The starting design is a 91-residue minibinder that lays its first strand along a strand of its target, the LPS export ABC transporter periplasmic protein LptC from Flavobacteriaceae.

Target sequence: MNIVTVIAVTMFFSCESNLKEVQKMNALNKTPVGVAENFVLKYTDSTKLTAVVSGPVYEDYSNQPFPYREFPKGVHVDFYDEDNQKSTVSANYGIIYLNTKLIDMQGNVILETYDGKRLNAPQLYWDQNNQWIFTEGDYVFTSPDLNMKGVGIDFNKEFTVVSSHENSGSAVVKDDAQTETE

Starting binder sequence: GPILVELTYTFKGYQVYQSISDDDDEDDGTYKFTAYVFDKDGNLVLEYEDYFYIDEDDIDDEKLFYINLLIDLRILQYTEKIFQLIKEYEN

Modelled complex:
Amino acid sequence: MNIVTVIAVTMFFSCESNLKEVQKMNALNKTPVGVAENFVLKYTDSTKLTAVVSGPVYEDYSNQPFPYREFPKGVHVDFYDEDNQKSTVSANYGIIYLNTKLIDMQGNVILETYDGKRLNAPQLYWDQNNQWIFTEGDYVFTSPDLNMKGVGIDFNKEFTVVSSHENSGSAVVKDDAQTETE
Amino acid sequence: GPILVELTYTFKGYQVYQSISDDDDEDDGTYKFTAYVFDKDGNLVLEYEDYFYIDEDDIDDEKLFYINLLIDLRILQYTEKIFQLIKEYEN
């Protein structure tokens, strides 16, 4: 066996070891699979625009043991109903847990509906499997007929069912929302 | 009605367009994924397409939101494939 043969075998072994080490470092150091900038997602149904999701940065962490996708510099969503009436939600940070399909929005979360309802919270969950939106933290909810704040609120995606855990303020209950105190 | 979901973004300086649409020739829950990747000069450098199926009989009519959500997840899952193709193109 000559020196050239020994060198070639050593080079192959070293190359394989380095590749495995890079893959391990990427997983342990939470290096994303990729980074997408200035993303815009548009949903059109029957030639009508129904939703637009946008943000400056999207990061894909599907390489983690508990895979997720992250919007570290914020996310904005426009929703349109059948009459093209616009509602919005925005947050300074978002994360989607891929195994549970739970969306966690954080940082100055503002949800505004076309009919004047507004929810402000530091954090809001959206449970895609159950179509339920909630927070266990502080919230401020306002509408033309209702001004409420509290700790913990749950509601459906249409804002027709509202359950509040602990709240204060004054309210005139309307057909669009109902207040529940603990 | 016909579904169209579109996603645009920049990745490593490339401009990426992805779309999912229902296949109008098939009323069986078949959807088409398409992607176009352009370099910084606007040249098309990659194309990709795929097909997938969502069994709409397993989801009742009041679950239209659920179908849309599955499509949104699928378009985001395809970003992994597109990122991989771009990385391979560079090597």

Binder residues Pro2, Leu4, Glu6, Thr8 and Thr10 form backbone hydrogen bonds along the target's Glu37 to Ser46 stretch, while the intervening side chains rest against target residues including Ala36, Phe39, Leu41 and Tyr43. The binder's second helix and the loop before it cover a neighboring surface that includes the target's Val33, Tyr58, Arg69 and Gln131. All structures here are modeled, and every effect on binding is an estimate that no experiment has checked.

Q: Binder Leu7 lies against the target's Phe39 and Leu41, and binder Phe65, in the loop, meets target Gln131. What happens with L7K and F65V together?

A: Predicted binding is greatly reduced, and the start remains the working design. The model cannot place this mutant reliably, so there are no new contacts to read. Either a charge in a nonpolar patch or a smaller loop side chain could be responsible.

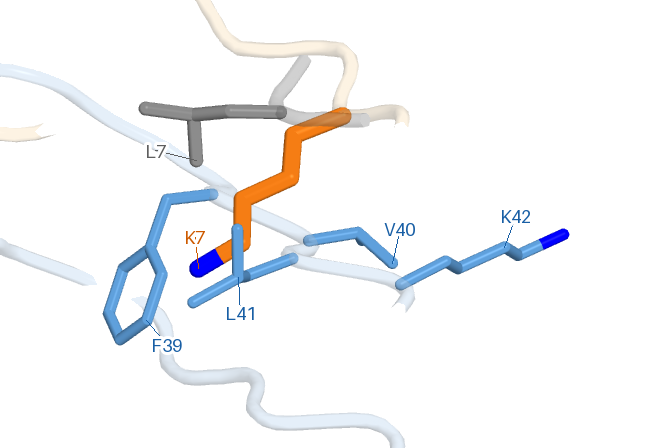
L7K is laid onto the earlier pose, with the old side chain gray, the new one orange, and target residues including Phe39 and Leu41 blue. Throughout, dashed lines are the polar contacts of just the one model drawn; the description keeps to bonds found in a majority of the models.

Q: What does L7K do alone, replacing the leucine beside target Phe39 and Leu41 while leaving the loop intact?

A: This mutant is also far less likely to bind, by the model. Again no dependable pose emerges. The lysine is enough to do the damage, probably because burying its charge among hydrophobic side chains is costly. The effect of F65V remains unknown.

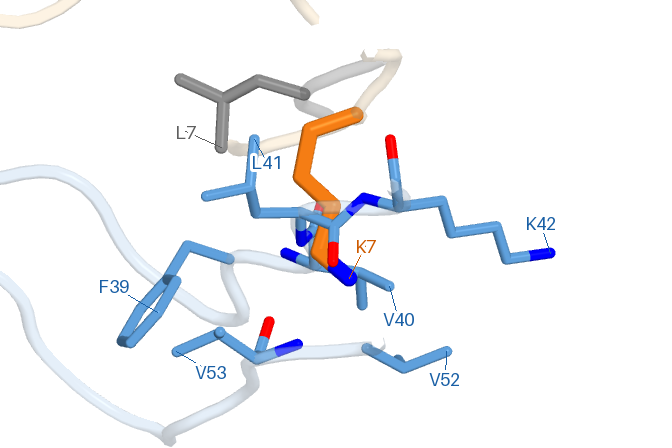
L7K is overlaid on the earlier pose near target Phe39, Leu41 and Val53.

Q: Binder Pro2 shares a backbone hydrogen bond with target Ser46, while binder Glu88, in the second helix, has no lasting contact. How do P2E and E88K fare?

A: Predicted affinity decreases sharply. Binder Glu2 touches target Ser46 without that hydrogen bond. The binder also loses bonds from Asn68 to target Tyr43 and from Leu76 to target Arg69, though its Asp72 gains one to Tyr43. Proline may help hold the strand's beginning in place, but neither mutation is tested separately.

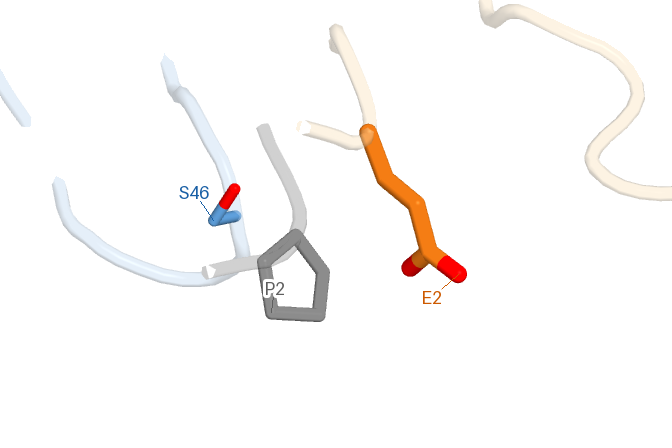
P2E is shown beside target Ser46.

Q: Binder Tyr66 sits in the loop and has no consistent partner on the target. Does Y66G matter?

A: Predicted binding is improved, and this mutant becomes the working design. Gly66 makes no consistent contact either, but the binder shifts: its Lys63 forms a salt bridge with target Asp45, while its Ile3 packing and Asn68 hydrogen bond to target Tyr43 disappear. Glycine allows backbone angles that other residues resist, which may let the loop settle differently.

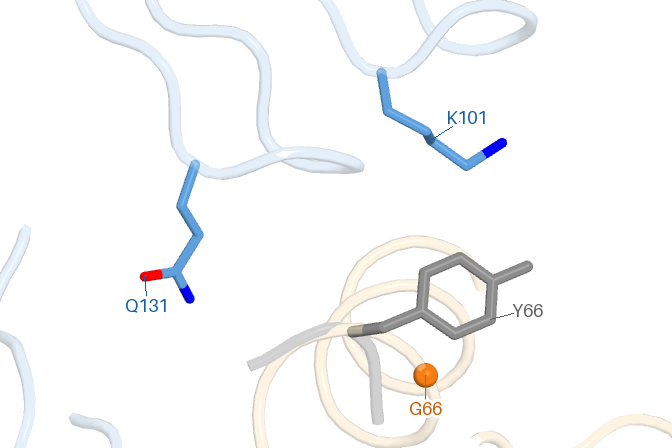
Y66G is shown with target Lys101 and Gln131.

Q: Binder Glu6 pairs through its backbone with target Lys42. What follows from E6S?

A: The mutant is predicted to bind worse. Ser6 keeps the pairing, but the bond between binder Pro2 and target Ser46 is lost. A side chain as small as serine may support the paired strands less well, though the contacts do not establish this.

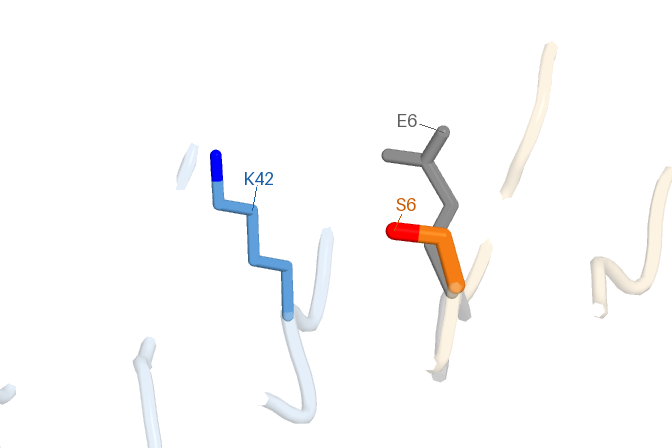
E6S appears next to target Lys42.

Q: Binder Glu80, on the second helix, lies near target Asp60 in the starting pose and now rests against target Val33. What does E80S do?

A: Predicted affinity increases, and E80S is carried forward. Ser80 hydrogen-bonds to target Asp60, and binder Phe83 gains packing against target Ala36 and Tyr58. A small hydroxyl probably suits this acidic neighbor better than another carboxylate, and may leave room for the helix to sit closer.

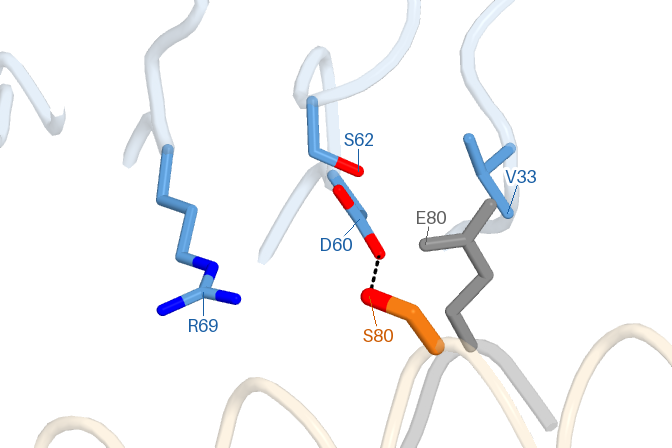
E80S is shown among target Val33, Asp60, Ser62 and Arg69.

Q: Binder Thr8 pairs with the backbone of target Val40, and binder Leu64, in the loop, nestles against target Trp126, Ile133 and Lys157. What comes of T8I with L64G?

A: The pair is predicted to bind more weakly. Ile8 retains the backbone bond, but Gly64 only grazes target Lys157. The pose moves, and the binder's loop trades contacts, with Phe65 leaving target Ile133 and Ile67 moving from target Tyr43 to Trp126. Losing the leucine's nonpolar bulk is a plausible cause, although T8I may contribute.

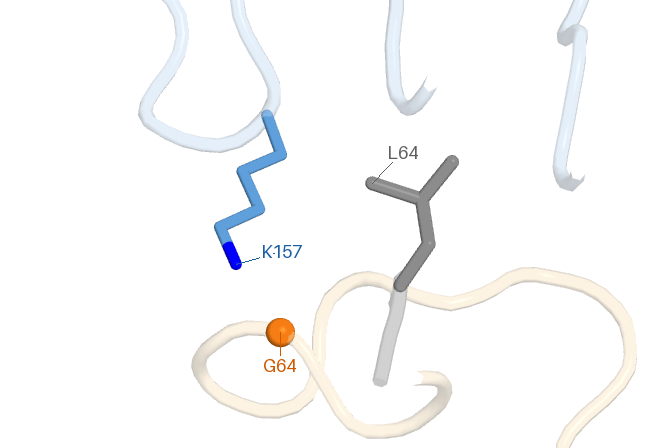
L64G is shown near target Lys157, with the old binder laid onto the new pose.

Q: In the working design, binder Leu7 contacts target Leu41. How does the strand take L7V?

A: Predicted binding is essentially unchanged, so leucine stays. Val7 reaches both Phe39 and Leu41 of the target, and the strand gains other packing, while binder Ile67 and Asp72 lose touch with target Tyr43. Set beside L7K, this suggests that nonpolar character matters more here than exact shape.

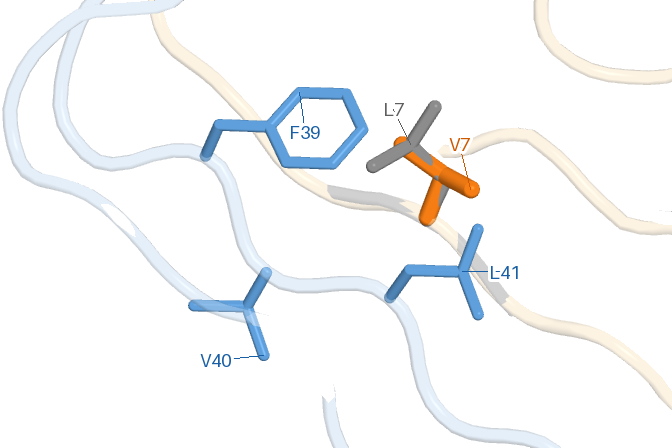
L7V is shown with target Phe39, Val40 and Leu41.

Q: Farther along the strand, binder Tyr9 covers target Ala36 and Phe39. What is the effect of Y9I?

A: The mutant is predicted to bind far worse. Ile9 touches the same two residues, but binder Phe11 loses target Gly34, and binder Phe83 gives up target Val33 and Tyr58 while gaining Val35. The broad aromatic ring may organize the surrounding packing in a way that isoleucine cannot.

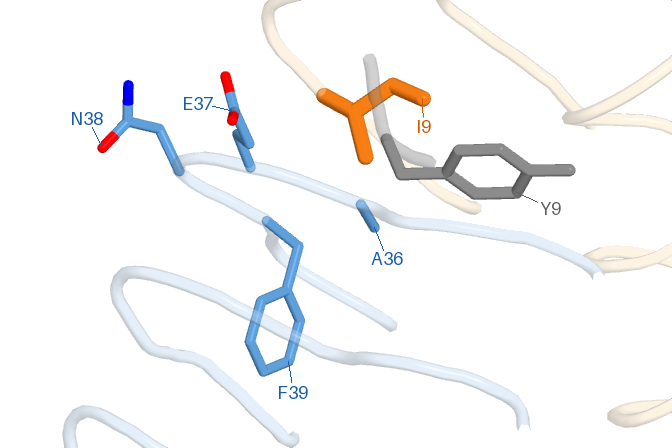
Y9I is drawn against target Ala36 through Phe39.

Q: Binder Lys63 forms a salt bridge with target Asp45, and binder Leu64 contacts target Trp126, Ile133 and Lys157. What about K63M with L64F?

A: Predicted affinity holds about level, and neither mutation is kept. Met63 finds no stable partner, Phe64 leans on target Trp126, and binder Leu7 picks up target Phe39. The bond from binder Pro2 to target Ser46 also goes, so its loss alone probably does not explain E6S. Why these losses cost so little is unclear from the contacts.

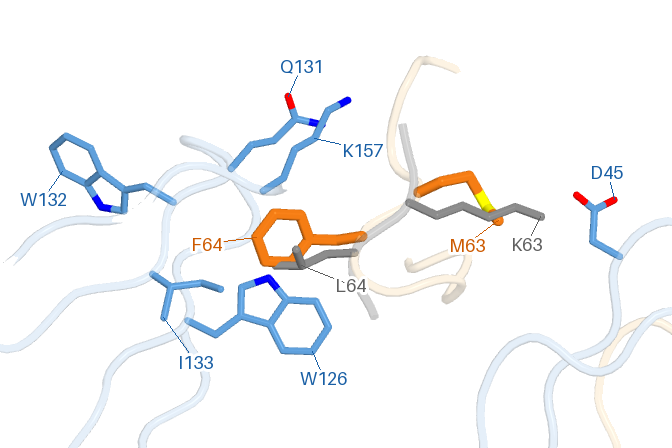
K63M and L64F are shown with target residues including Asp45, Trp126, Ile133 and Lys157.

Q: Binder Glu62, in the loop, lies against target Lys157. What does shortening it with E62D do?

A: By the model, binding is about as likely as before, and the working design stands. Asp62 forms a salt bridge with target Lys157. Such a pair may gain little overall, since both charges give up favorable interactions with water.

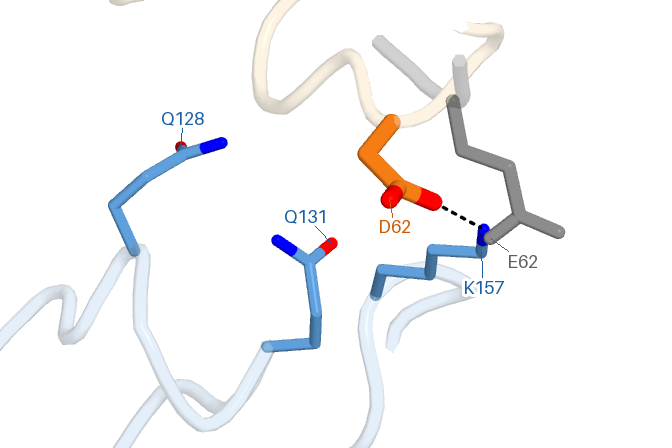
E62D appears with target Gln128, Gln131 and Lys157.

Q: What if binder Glu6, the backbone partner of target Lys42, takes a branched nonpolar side chain through E6I?

A: There is little change in predicted binding, and glutamate remains. The backbone bond persists. Target Phe39 exchanges binder Tyr9 for Leu7 and Leu76, and binder Phe65 reaches target Phe159. The negative charge thus seems dispensable, and isoleucine's size and preference for strands may supply what serine lacks.

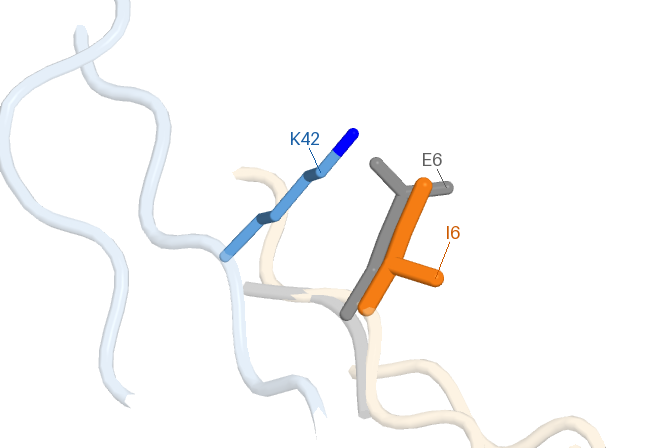
E6I is shown beside target Lys42.

Q: Y9F removes just the hydroxyl from binder Tyr9, which sits over target Ala36 and Phe39. How does this mutant compare?

A: It is predicted to bind about equally well and is not adopted. Phe9 keeps both contacts, and binder Phe83 adds target Val35. Together with Y9I, this points to the aromatic ring as the useful part of the tyrosine.

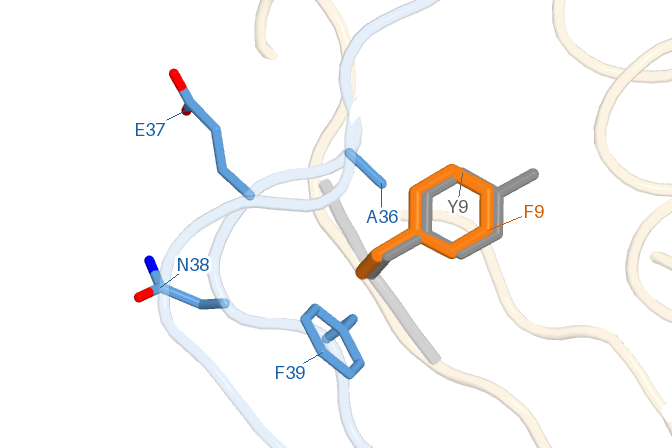
Y9F is drawn against target Ala36 through Phe39.

Q: Binder Glu6 and Thr10 pair with the backbones of target Lys42 and Glu37, respectively. What results from E6M plus T10F?

A: Predicted binding is reduced. Both backbone bonds survive and Phe10 adds a contact with target Asn38, while binder Pro2 loses its bond to target Ser46. These contacts offer no clear explanation, and the cost cannot be assigned to either mutation.

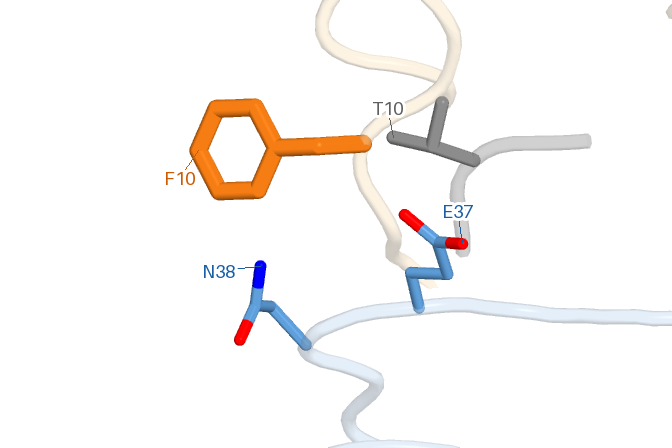
T10F is shown with target Glu37 and Asn38.

Q: Binder Glu62 touches target Lys157, and binder Asp72, in the second helix, both packs against and hydrogen-bonds to target Tyr43. What happens when E62D is combined with D72L?

A: The mutant is predicted to bind more tightly, and both mutations enter the working design. Asp62 forms a salt bridge with target Lys157 and a backbone hydrogen bond to target Gln128. Leu72 only brushes target Leu41 and Ile96, but binder Val5 gains packing with Leu41, and binder Lys63 with target Tyr43 and Asp45. Since E62D alone makes little difference, the gain appears to need D72L, by itself or in combination. Removing a charge from a largely nonpolar neighborhood may matter more than the leucine's own contacts.

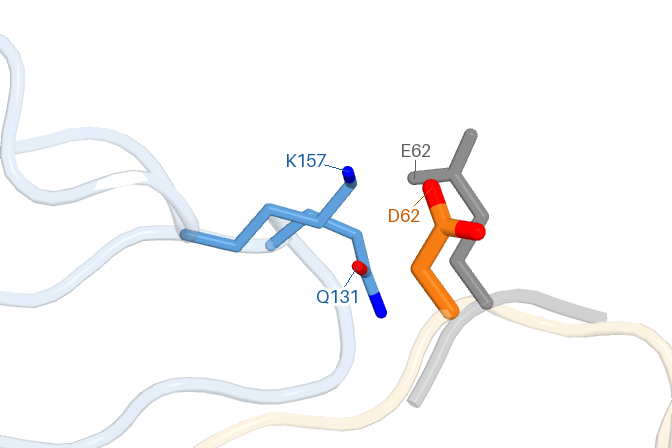
E62D is shown near target Gln131 and Lys157.

Q: Binder Leu64 still rests on target Trp126, Ile133 and Lys157. What does L64F do with binder Lys63 left in place?

A: Predicted affinity is much the same, so leucine is retained. Phe64 keeps those partners and adds target Gln131 and Trp132, while binder Leu69 reaches target Trp126. Leucine may already cover the useful part of this patch, leaving little for a larger ring to add.

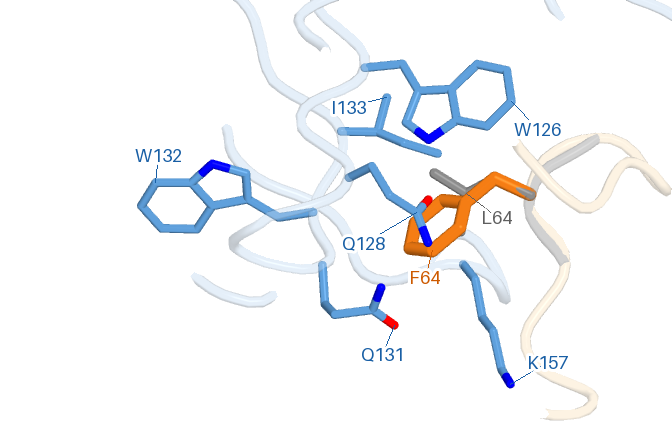
L64F is shown among target residues including Trp126, Gln131, Trp132 and Ile133.

Q: Binder Lys87, late in the second helix, donates a hydrogen bond to the backbone of target Val33. What is the effect of K87A?

A: Predicted binding is about unchanged, and lysine stays. Ala87 has no persistent contact with the target. The lost bond probably contributes little, perhaps because water can readily replace it.

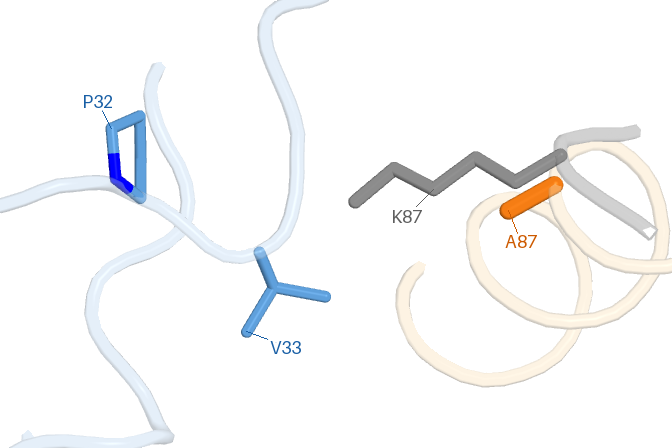
K87A appears beside target Pro32 and Val33.

The best design of the series carries E62D, Y66G, D72L and E80S. It is predicted to bind far better than the start, and its interface is modeled with confidence.

Final binder sequence: GPILVELTYTFKGYQVYQSISDDDDEDDGTYKFTAYVFDKDGNLVLEYEDYFYIDEDDIDDDKLFGINLLILLRILQYTSKIFQLIKEYEN

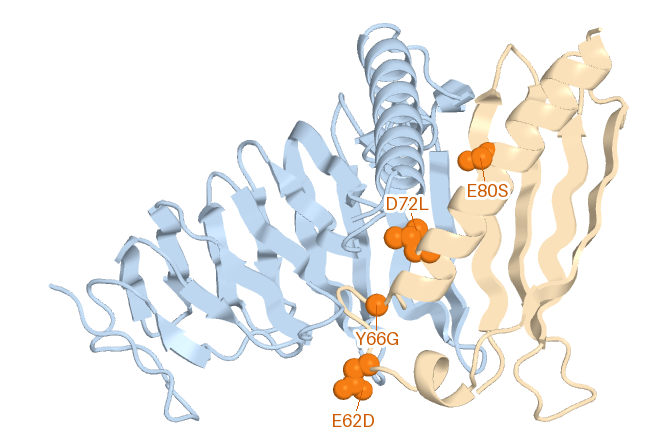
The whole final complex is shown with the target pale blue, the binder pale orange, and side chains that differ from the start as orange spheres.

Against this target, the predictions favor a binder strand that pairs with the target's Glu37 to Ser46 backbone and presents nonpolar side chains to its Ala36, Phe39, Leu41 and Tyr43. Binder position 7 accepts leucine or valine, position 9 prefers an aromatic ring, and position 6 takes glutamate or isoleucine.

In the binder's loop, they favor glycine at 66 and leucine or phenylalanine at 64, beside target Trp126 and Ile133, with binder Phe65 and Ile67 extending the hydrophobic packing. Along the helix, they favor leucine over aspartate at 72, at least alongside Asp62, and a small hydrogen-bonding residue at 80 facing target Asp60, with binder Phe83 covering target Val33, Ala36 and Tyr58. The changes to avoid are lysine at 7, isoleucine in place of the ring at 9, and serine at 6, along with the pairs P2E with E88K, T8I with L64G, and E6M with T10F.